# Side-chain swaps in an antibody Fv directed at YfnB

The target was the putative HAD-hydrolase YfnB from Lachnospiraceae (residues unprefixed): MCQLYQTSLGEDCTPIHDALRVCSILHERGYKVSIITNGRSTTQHSRLSHSELTPMISDLFISEELGCQKPKKEFFDAVFSKLQISVSKALVIGDSLTSDIIGGIQYGIDTCWFNPNGSDNTMSQAPTYEIKQLSELLSIL

The starting Fv (heavy chain H:, light chain L:, each numbered sequentially): VH: EVQLVESGGGLVQPGGSLRLSCAASGFTLSDYGMSWVRQAPGKGLEWVSVILSSGRTKYADSVKGRFTISRHNSKNTLYLQMNSLRAEDTAVYYCARLQKGRLVWGQGTTVTVSS VL: DIVMTQSPSFLSASVGDRVTITCRASQGDRNIRVAWYQQKPGKAPKLLIYANDDLASGVPSRFSGSGSGTEFTLTISSLQPEDFATYYCQQGYKPFPMTFGQGTKLEIK

Backbone model:
């Protein structure tokens, strides 16, 4: 249903502002939140296991475990095979134009570019949404 | 049950000011985008402004610099401060809750700008 | 901005008729999602359809929506006397501004 991208999980870092509240409300609205990442398996599992986000995360999709990575089509094929939902029912949320956003656009998924610093979009195509704070998802979803 | 009740409309001279209120019940206002939409007599619907859950605001070009959307979260109330009013601002103003590109509307409050 | 154009602007029909109202978006390659609203005189708009074809809670099943790309329709399968109203399409799936069609006034003979 909905994908929320990685925060500094498993590190001695603060989560992205409001991430717990936003995920909790999205869960109440009936959304499933999954993490997709190009990180290493052990690192990403450790990050999630130490996060207060753990109860809110339905699935963790890690490139090392899938054998392919964002933005490749094969990565998203594997994700949607597991989720068993229509592409039209998903939103890719991420800060990386070159993996998250271009991968979602090329696969045909609606995209939300998390752009807290107001960087310019260097791609020829625009994301479906652009947000500066995670709580803005509550106005979209 | 979601309810939105607008108030504060009235008659005002050109150049004047007016503040609209929208009392929300049945949901937490700051968990949604909240919008004002207006309808001039005999005309269609025109989006005016939004305040996102984050507190970020956006305005239609026709009202930028003159109107300010705001909210008071503990009162669960949305506001529209309208300054430098013009005859073309005459309309019914609707408060609306935004979710996934759709609106749930209040009943509206009428603003008339006339000398 | 995405301009939404409704047709017809005005429609007269009899009880029991099938009625179709069309809404066209000015941009074609967007994954636009459209909502439809009914507005009766002196009343606020009421949501009928969202996400192109999803029926809002409490709305009679004679109302349906369809379309994708740049072309969207609202259909009333068997017109009832209480269906006379003005109908608006709206896109709000993309960033602001939200934009509305100019409206279709439906009169019952």
């Amino acid at each position: 249903m909905c994908q929320l991208y990685q925060t500094s999980l498993g590190e001695d870092c603060t989560p992205i502002h409001d991430a717990l509240r936003v995920c909790s409300i999205l869960h109440e609205r009936g959304y499933k939140v999954s993490i997709i990442t190009n990180g290493r398996s052990t690192t990403q599992h450790s990050r999630l296991s130490h996060s207060e986000l753990t109860p809110m995360i339905s699935d963790l999709f890690i490139s090392e475990e899938l054998g392919c990575q964002k933005p490749k089509k094969e990565f998203f094929d594997a994700v949607f095979s597991k989720l068993q939902i229509s592409v039209s029912k998903a939103l890719v949320i991420g800060d990386s134009l070159t993996s998250d956003i271009i991968g979602g656009i090329q696969y045909g998924i609606d995209t939300c570019w998390f752009n807290p610093n107001g960087s310019d979009n260097t791609m020829s195509q625009a994301p479906t949404y652009e947000i500066k704070q995670l709580s803005e998802l509550l106005s979209i979803l | 049950e979601v309810q939105l009740v607008e108030s504060g409309g009235g008659l005002v001279q050109p150049g004047g000011s007016l503040r609209l209120s929208c009392a929300a019940s049945g949901f937490t206002l700051s968990d949604y985008g909240m919008s004002w939409v207006r309808q001039a007599p005999g005309k269609g619907l025109e989006w005016v402004s939004v305040i996102l859950s984050s507190g970020r605001t956006k305005y239609a070009d026709s009202v930028k610099g003159r109107f300010t959307i705001s909210r008071h979260n503990s009162k669960n109330t949305l506001y529209l401060q309208m300054n430098s009013l013009r005859a073309e601002d005459t309309a019914v103003y609707y408060c609306a809750r935004l979710q996934k590109g759709r609106l749930v509307w209040g009943q509206g409050t009428t603003v008339t700008v006339s000398s | 901005d995405i301009v939404m154009t409704q047709s017809p602007s005005f429609l007269s029909a009899s009880v029991g008729d099938r009625v179709t109202i069309t809404c066209r978006a000015s941009q074609g390659d967007r994954n636009i999602r459209v909502a439809w609203y009914q507005q009766k005189p002196g009343k606020a708009p009421k949501l009928l359809i969202y996400a192109n074809d999803d029926l809002a809670s409490g709305v009679p099943s004679r109302f349906s929506g369809s379309g994708s790309g740049t072309e969207f329709t609202l259909t009333i399968s068997s017109l009832q006397p209480e269906d006379f109203a003005t109908y608006y399409c709206q896109q709000g799936y993309k960033p602001f501004p939200m934009t509305f069609g100019q409206g279709t006034k439906l009169e019952i003979k």

All structures and binding changes were computational predictions rather than measurements.

## H:K100R, L:Y93H and L:K94G

This triple mutant showed better predicted binding than the starting design and became the incumbent. In CDR-H3, H:Arg100 kept the lysine's backbone hydrogen bond to Ile140 and also lay against the C-terminal Leu141. In CDR-L3, L:His93 gave up the tyrosine's contacts with Asp110 and Thr128 but still hydrogen-bonded to Tyr129, which L:Gly94 grazed. The added packing at Leu141 may have helped, although no swap was tested alone.

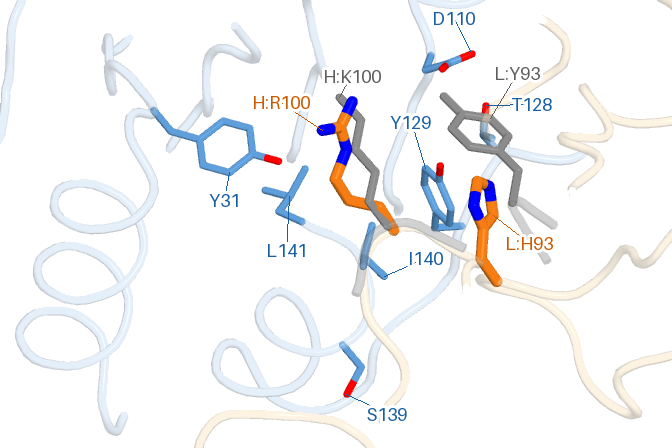
H:K100R and L:Y93H near Asp110, Tyr129, Ile140 and Leu141, with old side chains gray, new ones orange and target residues blue. The close-ups each come from a single predicted structure, whose polar contacts are dashed; the description keeps to bonds found in a majority of the models.

## H:D31E, H:Y32F and H:L52Q

Predicted affinity after these swaps fell sharply, and the incumbent stayed. In CDR-H1, H:Asp31 had formed a salt bridge with Arg21 and H:Tyr32 had rested against Arg29; in CDR-H2, H:Leu52 had leaned on Glu136. The mutant could not be placed reliably on the target, so neither its contacts nor the responsible swap could be identified.

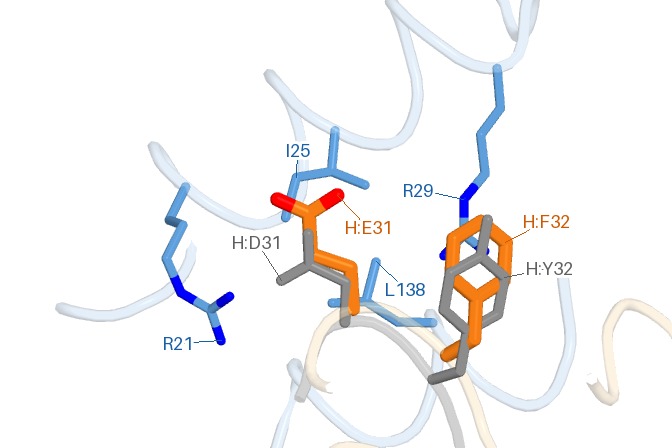
H:D31E and H:Y32F with Arg21, Ile25 and Arg29.

## H:Y32K

H:Y32K was predicted to disfavor complex formation strongly and was discarded. No dependable bound arrangement emerged. The tyrosine ring had lain against Arg29, on a helix that also carries Arg21, so a lysine here plausibly met charge repulsion.

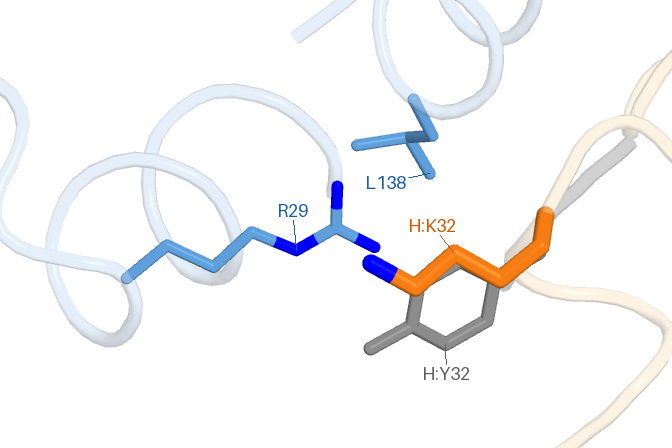
H:Y32K with Arg29 and Leu138.

## H:R100V

The H:R100V swap greatly reduced modelled affinity and was rejected. The complex could no longer be modelled with confidence. A short, β-branched valine may have been unable to reach Leu141 as arginine had, or may have distorted the backbone that bonded to Ile140.

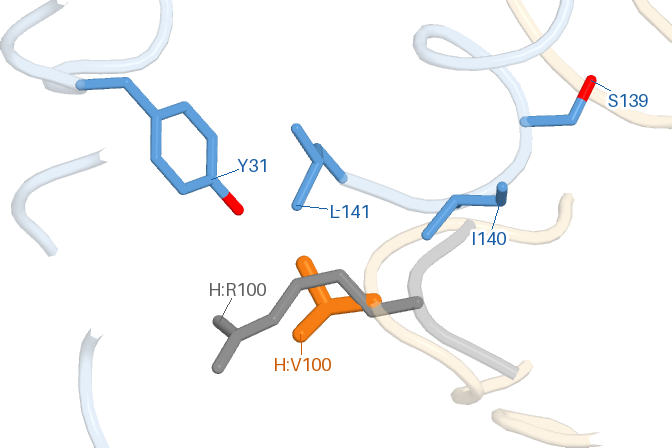
H:R100V with Ile140 and Leu141.

## L:P95T

With L:P95T included, the binder was expected to outbind the incumbent, which it replaced. Like proline, this CDR-L3 threonine only brushed Thr128, while in CDR-H2, H:Ser53 gained a hydrogen bond to Ser139. Removing the proline's constraint perhaps let the Fv settle differently; the local contacts did not explain the gain.

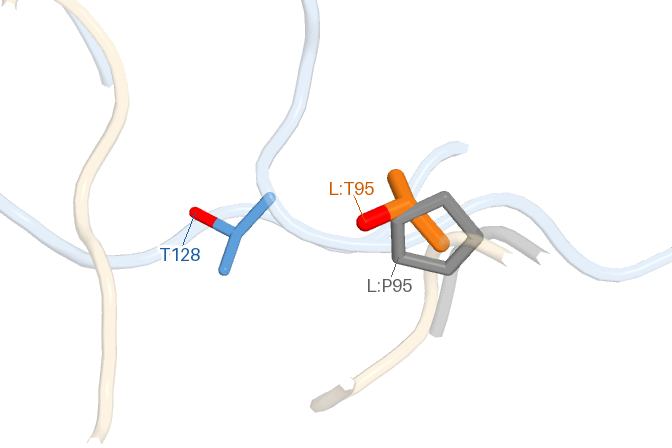
L:P95T beside Thr128.

## H:L52G

The H:L52G mutant showed much poorer predicted binding and was dropped. Leucine had pressed against Glu136, whereas glycine merely skimmed Ser139. Nearby, H:Ser54 lost its hydrogen bond to Glu136 and its contact with Gln133, although L:His93 gained a backbone hydrogen bond to Tyr129. The leucine's bulk probably both filled the interface and steadied CDR-H2.

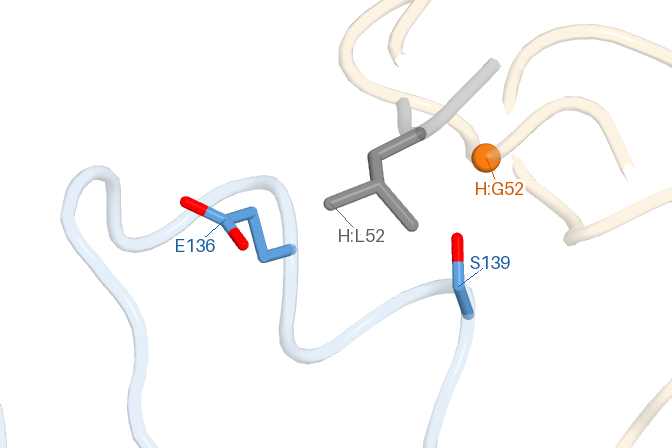
H:L52G with Glu136 and Ser139.

## H:D31R

Computed affinity after H:D31R was reduced, leaving the incumbent in place. Arginine preserved the contact with Ile25 and the backbone hydrogen bond to Arg29, but exchanged the Arg21 salt bridge for one with Glu28. The new pairing apparently did not compensate for bringing a positive charge toward Arg21 and Arg29.

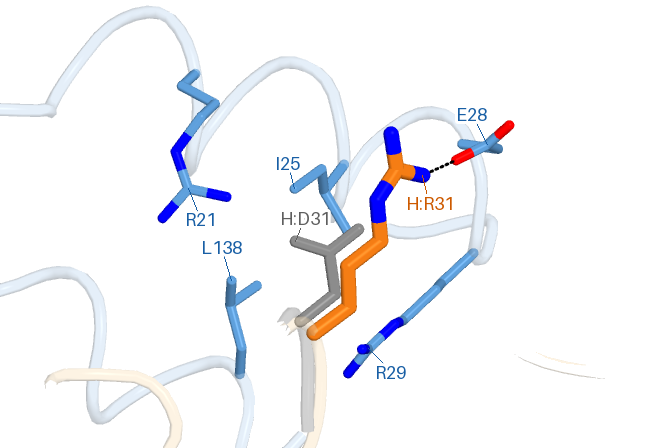
H:D31R with Arg21, Ile25, Glu28 and Arg29.

## H:G33Y, H:L52P and H:R100Q

Together these swaps were predicted to disfavor complex formation heavily, and none was kept. In CDR-H1, H:Tyr33 retained the glycine's backbone bond to Ser139 and added a hydrogen bond to Glu136, which H:Pro52 scarcely reached. H:Gln100 still met Leu141, but its backbone bond moved from Ile140 to Ser139. The whole Fv shifted, pulling H:Asp31 off Ile25 and Arg29. The bulky tyrosine may have forced this movement, but the other swaps could equally have contributed.

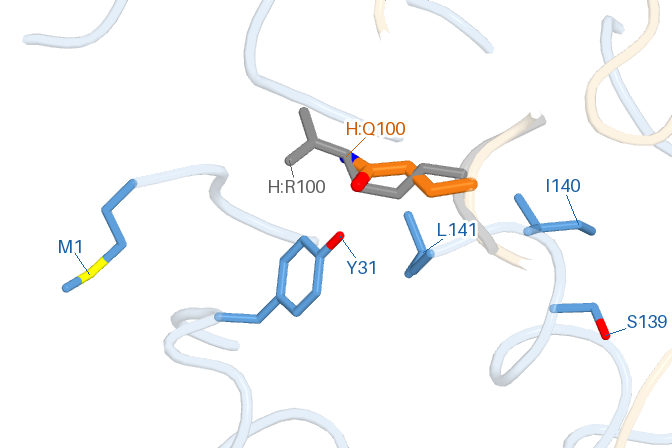
H:R100Q with Ser139, Ile140 and Leu141.

## L:D29N

The L:D29N swap enhanced predicted affinity and was carried forward. In CDR-L1, the aspartate had made no lasting target contact, whereas asparagine formed a main-chain hydrogen bond with Ala126. Because that bond did not involve the side chain, removing the charge presumably acted indirectly, letting the loop approach more closely.

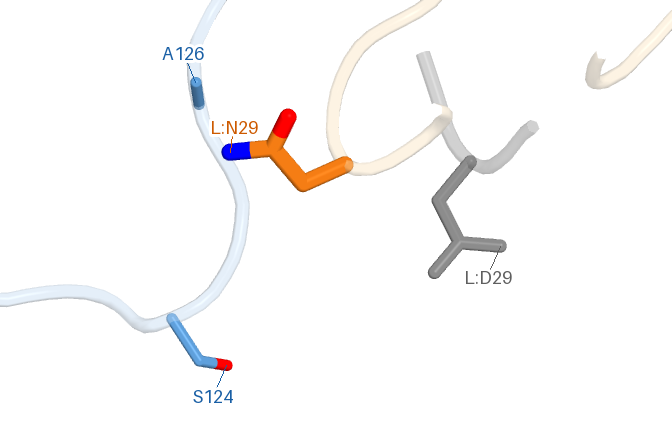
L:D29N with Ser124 and Ala126.

## H:Y32T

With H:Y32T, the binder was expected to track the incumbent closely, and tyrosine was retained. Threonine made only glancing contact with Arg29 and Leu138. H:Gly33 and H:Ser53 lost their backbone bonds to Ser139, while H:Ser53 gained a hydrogen bond to Arg21 and packing against Ser135 and Leu138. These changes seemingly balanced, suggesting that lysine had suffered more from its charge than from the missing ring.

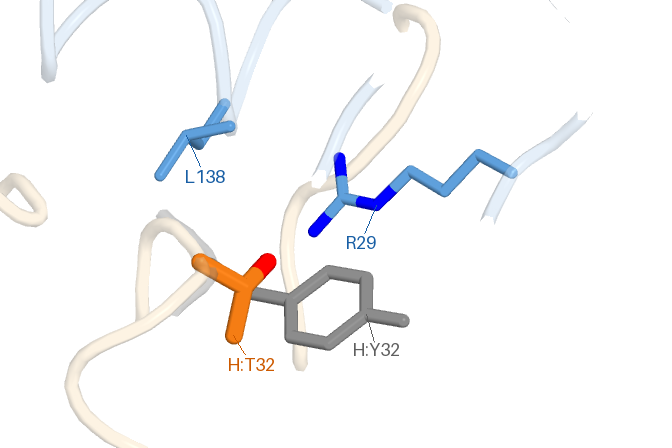
H:Y32T with Arg29 and Leu138.

## H:G101D, H:L103V and L:D54E

This mutant showed better modelled binding and became the incumbent. In CDR-L2, the longer L:Glu54 maintained the aspartate's salt bridge with Lys89. Neither CDR-H3 replacement touched the target steadily, though H:Gly101 had grazed Ile140. Elsewhere, H:Leu52 gained packing against Ser139, H:Ser53 traded a hydrogen bond to Ser135 for packing, and L:Arg30 bonded to Gln125, while CDR-L1 lost its Ala126 contacts from L:Asn29 and L:Arg30. The gain might reflect this resettling, but no single swap could be credited.

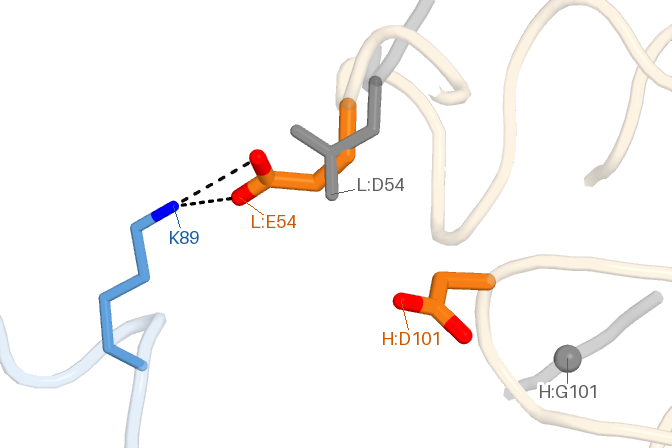
L:D54E and H:G101D, shown with Lys89.

## H:Y32E, H:G33E and H:R100D

Predicted affinity after these acidic swaps dropped steeply, and the incumbent stood. No trustworthy placement was obtained. The replaced residues had engaged Arg29, Ser139, Ile140 and Leu141. H:Glu33 might have been repelled by Glu136, and H:Asp100 was perhaps too short for Leu141, but their effects could not be separated.

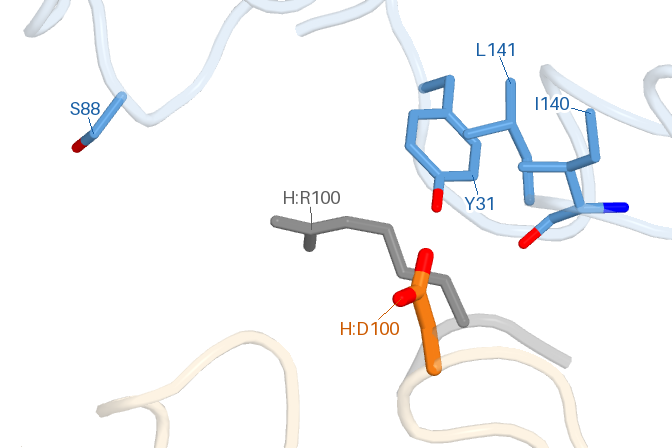
H:R100D, laid onto the earlier design's pose, with Ile140 and Leu141.

## L:R30E

L:R30E was predicted to leave complex formation essentially unaffected and was not adopted. The CDR-L1 arginine's hydrogen bond to Gln125 disappeared, and glutamate found no stable partner. Tolerance of a full charge reversal suggested that this bond contributed little.

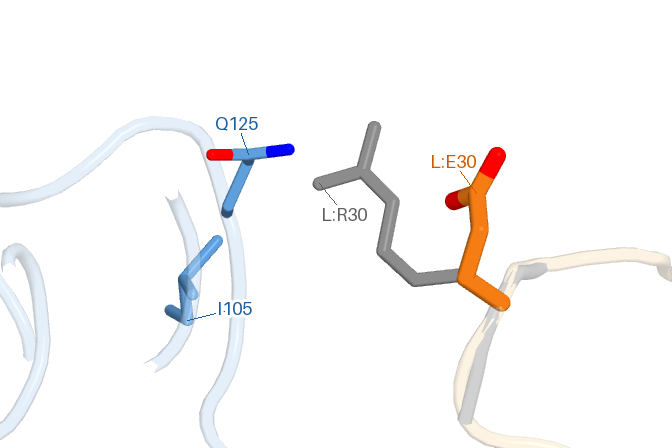
L:R30E with Ile105 and Gln125.

## H:S53Q, L:R30K and L:T95Q

These swaps reduced computed affinity and were set aside. H:Gln53 still hydrogen-bonded to Ser139 and touched Ser135 and Glu136, but lost the serine's backbone bond to Ser139. L:Lys30 only brushed Ile105 and Gln125. L:Gln95 lay against Tyr129, as threonine by then did, and added a hydrogen bond to the Thr128 backbone. Given the earlier tolerance at L:Arg30, crowding by H:Gln53 was a plausible but untested cause.

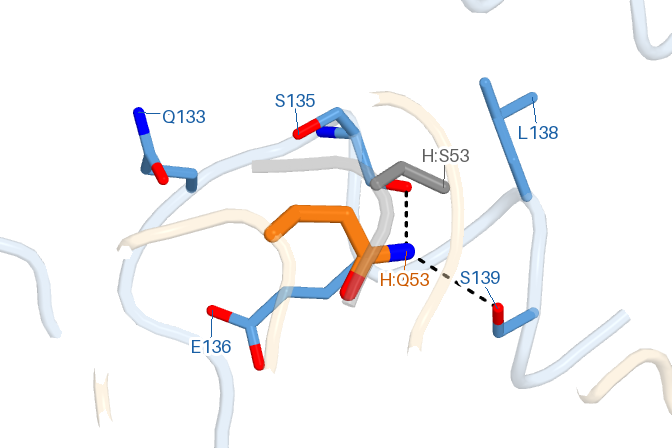
H:S53Q with Ser135, Glu136 and Ser139.

## The resulting design

The best design carried H:K100R, H:G101D, H:L103V, L:D29N, L:D54E, L:Y93H, L:K94G and L:P95T. It was predicted to bind far better than the start, through a confidently modelled interface.

Its sequence was: VH: EVQLVESGGGLVQPGGSLRLSCAASGFTLSDYGMSWVRQAPGKGLEWVSVILSSGRTKYADSVKGRFTISRHNSKNTLYLQMNSLRAEDTAVYYCARLQRDRVVWGQGTTVTVSS VL: DIVMTQSPSFLSASVGDRVTITCRASQGNRNIRVAWYQQKPGKAPKLLIYANDELASGVPSRFSGSGSGTEFTLTISSLQPEDFATYYCQQGHGTFPMTFGQGTKLEIK

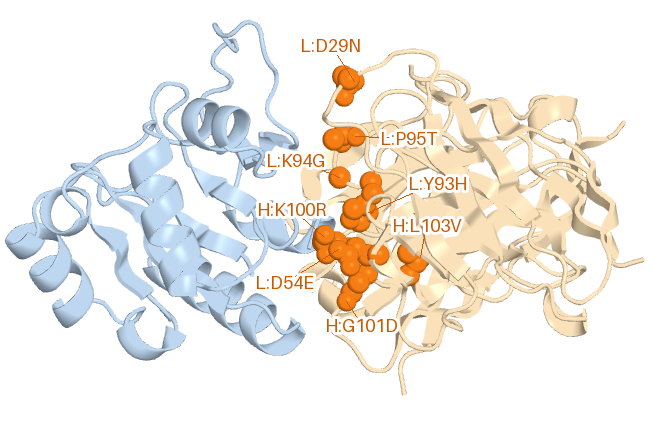
The final complex, with the target pale blue, the binder pale orange and side chains differing from the start as orange spheres.

## What the predictions favored

Heavy-chain contacts with the Arg21–Arg29 helix and the C-terminal Ser135–Leu141 stretch appeared to carry the interface. The predictions favored aspartate at H:31 opposite Arg21, an uncharged tyrosine or threonine at H:32, leucine's bulk at H:52, and a long arginine at H:100 beside Leu141. Small residues at H:33 and H:53 bonded to Ser139, although enlargements there were tested only in combination. H:Ser54 and H:Arg56, which engaged Glu136, were never varied.

In the light chain, the predictions preferred asparagine at L:29 and threonine at L:95, and tolerated either charge at L:30. L:Arg33 and L:Glu54 complemented Asp110 and Lys89, while L:His93 ended up against Ile140. The clearest changes to avoid were positive charge at H:31 or H:32, removal of the H:52 side chain, and a short, branched residue at H:100.